An arginine on a helix of the target lay at the heart of this site, its side chain and backbone both engaged by the starting binder. The target was 2-C-methyl-D-erythritol 4-phosphate cytidylyltransferase from Nocardioides, and the binder was a 66-residue minibinder. All structures and binding effects described here were computed, and none was measured in an experiment.

Target sequence: MLVVGRRDGLAFEALHGRPLYLHAATSLVAALAGTEVPVTLLVSDADHARVAAGWSGVVRSSRGGGAVEVMTQQEWWSARSSRPAGALLVHDARCPLASAELLRSVLDQQLLAPEVSLATFRPVTDTVKTVDEGRIAGTIDRERLGALIVPTVVSGAVVGRALSEGAVPPLDDTAALVRWMRERGDVELVKGPSLARRVDDRSAVELLECVDELSRTVRH

Starting binder: RRRRLRRDVERLRRAAEDGSARLVLDDGSVVEADVEEAPDGFSLTMTSAPYAGYRYFYTRRRDLSR

This is the structural model for those sequences.
């Protein structure tokens, strides 16, 4: 599942000339290639036609294979009893450079321990210091700091529990989703790359584009 | 190091009791963060520009550098 979300239209901002949600959707479809796992693009009512049209354009040019459905959160939740039980992989358009390889590796790890939900993080590379009464009190150990990214995998047991309780998972907020999963079962952390970082505004998208370009020119 | 862990936990627990903390990042910027206790540590949600909406977590369990 890819959450396109509604954050001031950010999912439609361009990265390398392509909307964030199309980067994310393409990686998700590629990660599930050769499986029968369905892909859902979760959208607001206002964005449904735009996302459906944008994805149709990609399919025509790429000959992409798998079934992809564009749904609102209400449609997705209303159809919950007709879906097969199983784990839910949650991707987010705000992590447009989370690769198909990352998504597949986290999914494969979950399949090896299917009772455990997974949360993906990137290391925090910044030094973080606390301030107490106007002075620096100390440096927080960055080896214990993470920033949540995607994917997030809700175990089949936790999905089943949510369905029986009528508890809607908070799909729009990764930190809220992780808390929600921890209340319902074990959660393990998976380390992802810094390039899979979340973007929250246009400036962050532009910076991520620059970082990606530099990583391509020095990587061999 | 258990001493560094104990110090971090003490500071973050006090911040969670207050509901927030002030942090200094590598670029010298001072940011406000909401701090909440979690089962394995703490959640830090940045609330001031330029990092508003960023979500960090701190964990007691193990070193994330691996």
């Amino acid at each position: 599942m890819l959450v396109v979300g509604r954050r001031d239209g950010l999912a439609f901002e361009a990265l390398h000339g392509r909307p964030l949600y199309l980067h994310a959707a393409t990686s998700l479809v590629a990660a599930l290639a050769g499986t029968e796992v369905p892909v859902t693009l979760l959208v607001s009512d206002a964005d449904h036609a735009r996302v459906a049209a944008g994805w149709s354009g990609v399919v025509r040019s790429s000959r992409g294979g798998g079934a992809v459905e564009v749904m609102t959160q209400q449609e997705w939740w209303s159809a919950r009893s007709s879906r097969p039980a199983g784990a839910l992989l949650v991707h987010d358009a705000r992590c447009p450079l989370a690769s198909a390889e990352l998504l597949r590796s986290v999914l494969d790890q979950q399949l090896l321990a299917p009772e455990v939900s997974l949360a993906t993080f990137r290391p925090v590379t910044d030094t973080v210091k606390t301030v107490d009464e106007g002075r620096i009190a100390g440096t927080i150990d960055r080896e214990r700091l993470g920033a949540l990214i995607v994917p997030t995998v809700v175990s089949g047991a936790v999905v089943g529990r949510a369905l029986s309780e009528g508890a809607v998972p908070p799909l729009d907020d990764t930190a809220a989703l992780v808390r929600w999963m921890r209340e319902r079962g074990d959660v393990e952390l998976v380390k992802g790359p810094s390039l899979a970082r979340r973007v929250d505004d246009r400036s962050a998208v532009e910076l991520l584009e620059c970082v990606d370009e530099l990583s391509r020119t020095v990587r061999h | 190091r258990r001493r560094r862990l104990r110090r971090d936990v003490e500071r973050l627990r006090r911040a969670a009791e207050d509901g927030s903390a002030r942090l200094v990042l590598d670029d010298g910027s001072v940011v406000e963060a909401d701090v909440e206790e979690a089962p394995d540590g703490f959640s830090l949600t940045m609330t001031s520009a330029p990092y508003a909406g960023y979500r960090y977590f701190y964990t007691r369990r193990r070193d994330l550098s691996r």

Binder strand 1 paired with the backbone of target K129 and V131, and strand 4 with that of target R144 and G146. Each candidate carried substitutions in the template, meaning the best binder so far.

## Candidate 1: D8Y, S43G and R66K

What D8Y, S43G and R66K produced was weaker predicted binding. Binder D8, in helix 1, had rested against target I140 and hydrogen-bonded to the D141 backbone, while S43 in strand 3 and the terminal R66 only grazed the target. The candidate could not be placed reliably, and no single substitution could be blamed.

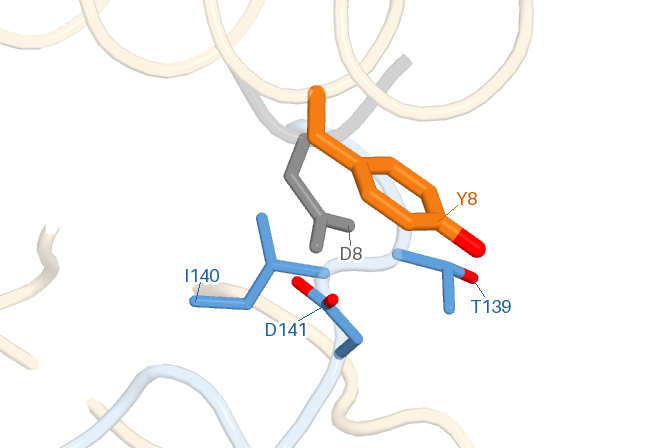
D8Y near target T139, I140 and D141, with the old side chain gray, the new one orange and target residues blue. Each close-up shows one of several predicted models, with close polar atoms joined by dashes; the text follows the consensus of the predictions, so the two can differ.

## Candidate 2: F57Y

Predicted binding after F57Y was worse than the template's. In strand 4, binder F57 had sat among target F121, G146, L148 and L189. No dependable pose emerged, but tyrosine's hydroxyl plausibly suited this nonpolar patch poorly.

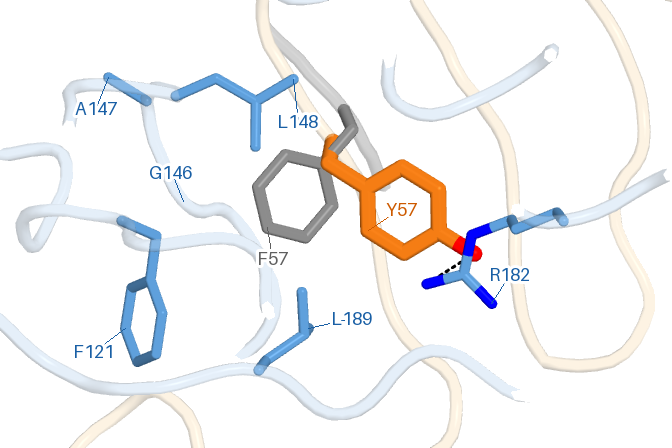
F57Y among target F121, G146, L148 and L189.

## Candidate 3: L64F

With L64F in the binder, the complex was expected to be less stable. This loop leucine had nestled against target F121, R144 and L145. A larger, rigid ring may not have fitted there, although its placement remained uncertain.

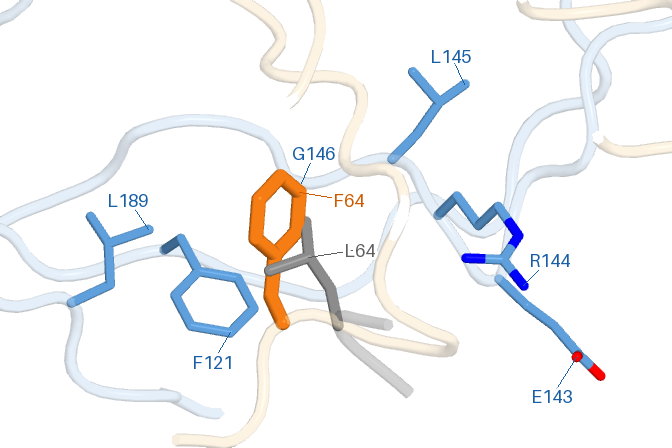
L64F beside target F121, R144 and L145.

## Candidate 4: R11P

R11P produced weaker modelled binding. Binder R11 had reached from helix 1 to hydrogen-bond with the backbone of target A137. The candidate gave no trustworthy pose, but proline lacks the amide hydrogen a helix relies on and may have distorted this one.

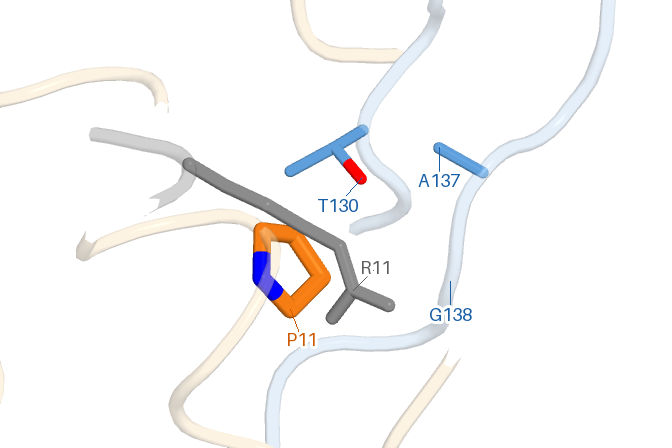
R11P near target T130, A137 and G138.

## Candidate 5: F57N

Computed binding after F57N was far worse than the template's. No reliable complex was obtained. Small, polar asparagine presumably gave up the ring's packing against target F121, L148 and L189, which would explain why it cost more than tyrosine had.

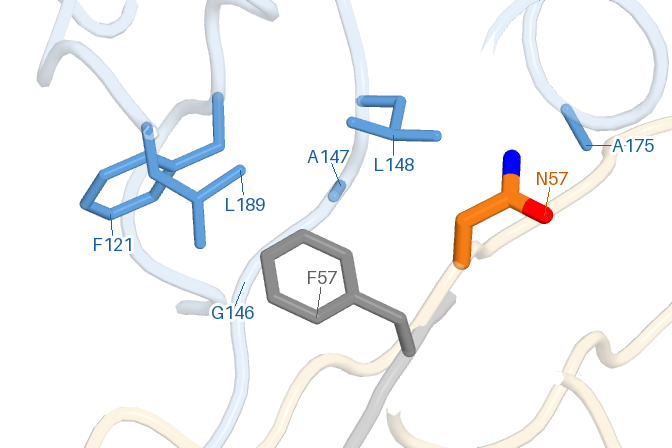
F57N among target F121, G146, L148 and L189.

## Candidate 6: L5Q

Once the binder acquired L5Q, the complex was predicted to be about as stable as before. In helix 1, leucine had leaned on target R144, whereas glutamine scarcely reached it, and binder T59 also lost a hydrogen bond to that arginine. These contacts appeared dispensable, and the template kept L5.

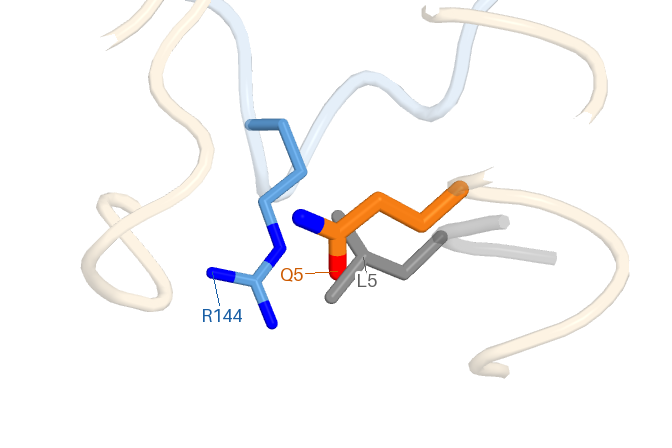
L5Q beside target R144.

## Candidate 7: E36D

What E36D produced was essentially unaltered predicted binding. In strand 2, glutamate had formed a salt bridge with target R179, while the shorter aspartate held no lasting contact. The bridge seemed worth little, as is common where water competes for charges. The template stayed unchanged.

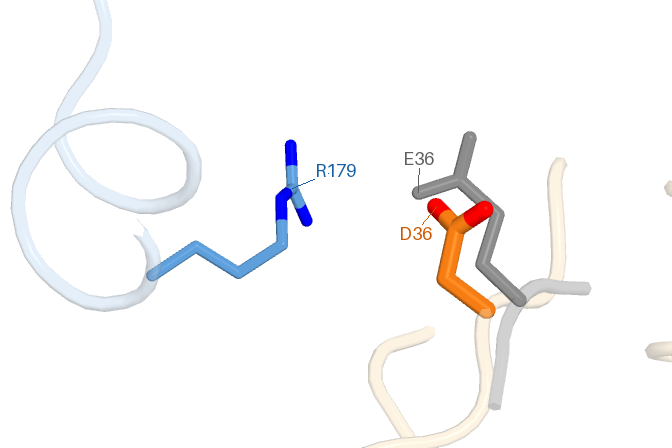
E36D near target R179.

## Candidate 8: R22K

Modelled binding after R22K was on par with the template's. Lysine preserved the strand 1 backbone hydrogen bond to target V131 and added packing against it, without evident benefit. It was not adopted.

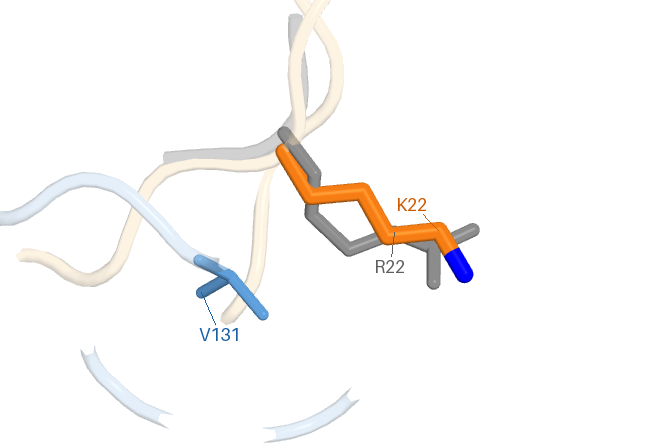
R22K beside target V131.

## Candidate 9: L23Q, F57V and L64V

With L23Q, F57V and L64V, the complex was expected to be far less stable. Binder L23 in strand 1 had lain against target V128 and T130, while binder F57 and L64 shared the patch around target F121. No convincing pose remained. Lost hydrophobic packing was a likely cause, though the three effects could not be separated.

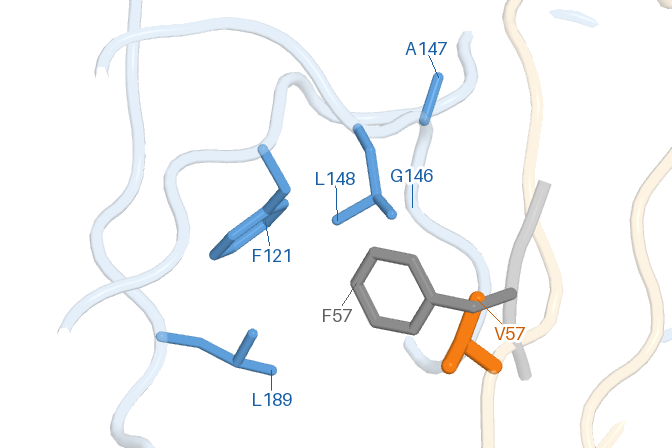
F57V, laid onto the earlier design's pose, among target F121, L148 and L189.

## Candidate 10: R55A

R55A produced tighter predicted binding and entered the template. This strand 4 arginine had formed a salt bridge with target D173 and touched A175, but it also lay near the positive target R198. Alanine kept the A175 contact and both packed against target L148 and paired with its backbone. Relief of repulsion and closer strand pairing apparently outweighed the lost bridge.

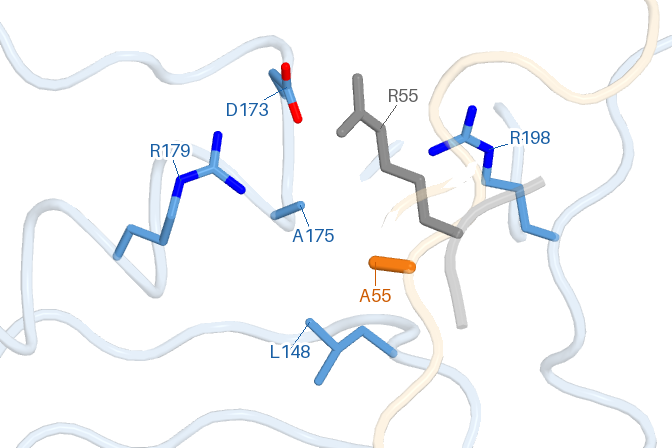
R55A near target L148, D173, A175 and R198.

## Candidate 11: T45L

Computed binding after T45L was far worse than that of the new template. In strand 3, threonine had only brushed target A175 and R179. Leucine pressed against R179, while binder D8 lost its packing on target I140 and its proximity to the like-charged D141. The extra bulk may have shifted the binder, but the contacts did not fully explain so large a loss.

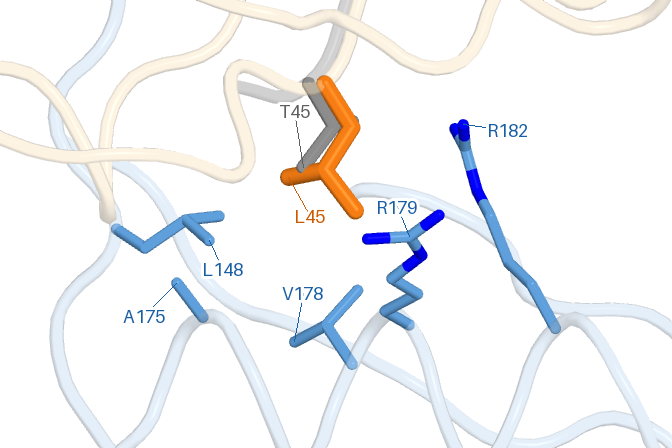
T45L near target A175 and R179, with the old binder laid onto the new pose.

## Candidate 12: R22N

With R22N, the modelled complex was about as stable as before. Asparagine retained arginine's backbone bond and packing with target V131, and binder R62 and S65 gained contacts with target R144 and E143, respectively. As with lysine, backbone pairing seemed to matter more than the side chain. The template kept R22.

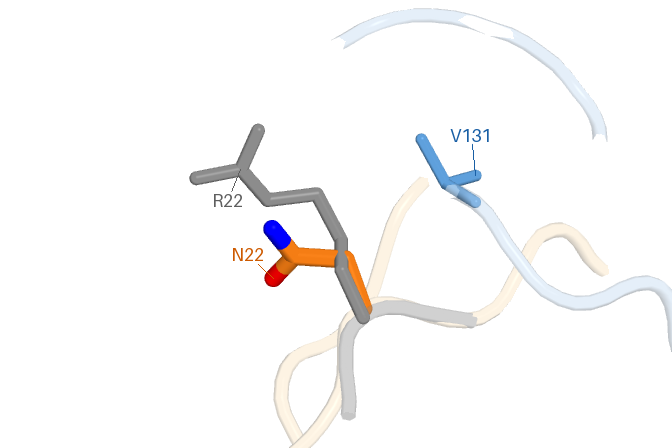
R22N beside target V131.

## Candidate 13: R11N

What R11N produced was little change in predicted binding, and it was not retained. Asparagine gave up the hydrogen bond to target A137 and merely skimmed T130 and G138, while binder L64 gained a hydrogen bond to target K191. This tolerance suggested that proline's earlier penalty came from disturbing the helix.

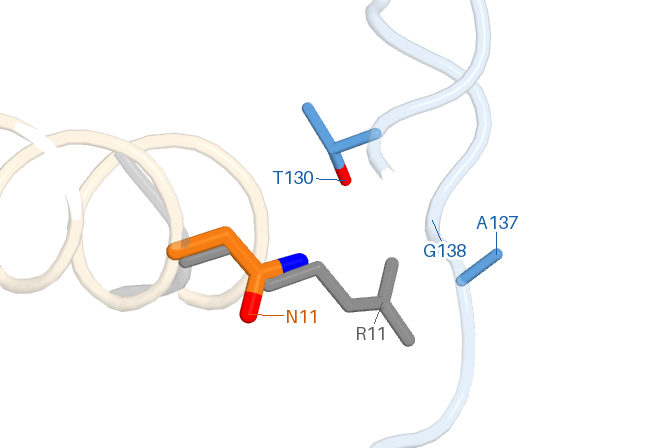
R11N near target T130, A137 and G138.

## Candidate 14: S43W

Predicted binding after S43W was better than the template's, so it was carried forward alongside R55A. Serine in strand 3 had made no persistent contact, whereas tryptophan lay against target L148, V178, R182 and L189. Its broad ring probably helped by covering nonpolar surface, even though binder F57 lost its packing on target F121, G146 and L148. Binder D34, E36 and R61 also gained salt bridges to target R179, R182 and E188, respectively.

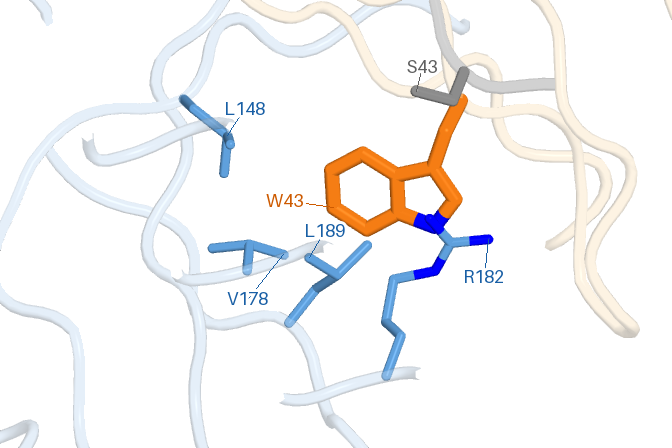
S43W among target L148, V178, R182 and L189.

## Candidate 15: V24L, L25F and T59D

Once the binder acquired V24L, L25F and T59D, the complex was expected to be more stable, and all three were kept. In strand 1, L24 preserved the backbone bond to target K129 and added packing on K129 and I136, while F25 rested on target V128 as leucine had. In strand 4, D59 kept threonine's hydrogen bonds to target R144 but lost its packing there. Among other shifts, binder Y56 gained contact with target L145, and binder D26 lost its backbone pairing with target T127. The longer reach of L24 was a plausible contributor, but no candidate isolated it.

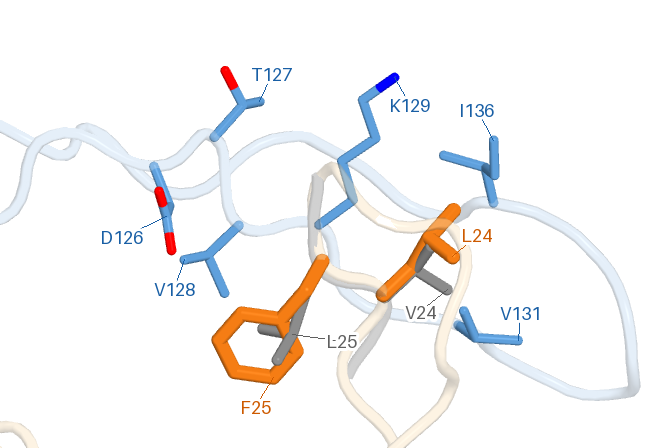
V24L and L25F beside target V128, K129 and I136.

## What the target favored

The best design was candidate 15, which combined V24L, L25F, S43W, R55A and T59D and was predicted to bind far better than the start.

Final binder: RRRRLRRDVERLRRAAEDGSARLLFDDGSVVEADVEEAPDGFWLTMTSAPYAGYAYFYDRRRDLSR

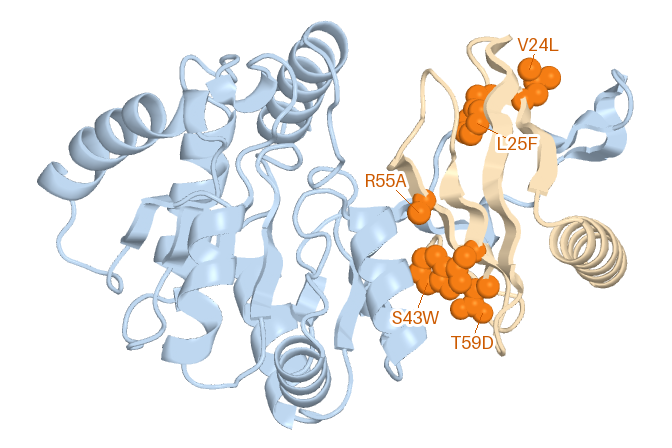
The whole final complex, with the target pale blue, the binder pale orange and side chains that differ from the start as orange spheres.

The predictions favored two paired binder strands supported by nonpolar side chains. Strand 1 followed target K129 and V131, with hydrophobic residues at binder positions 23 to 25 in the best design. Strand 4 paired with target R144, G146 and L148, and did best with a small, uncharged residue at binder position 55 and phenylalanine at 57. Tryptophan at binder position 43 and leucine at 64 covered the neighboring nonpolar surface.

Binder positions 5, 22 and 36 tolerated the alternatives tried, and 11 accepted asparagine. The predictions argued against proline at 11, leucine's bulk at 45, arginine at 55, a polar group at 57 and a phenyl ring at 64.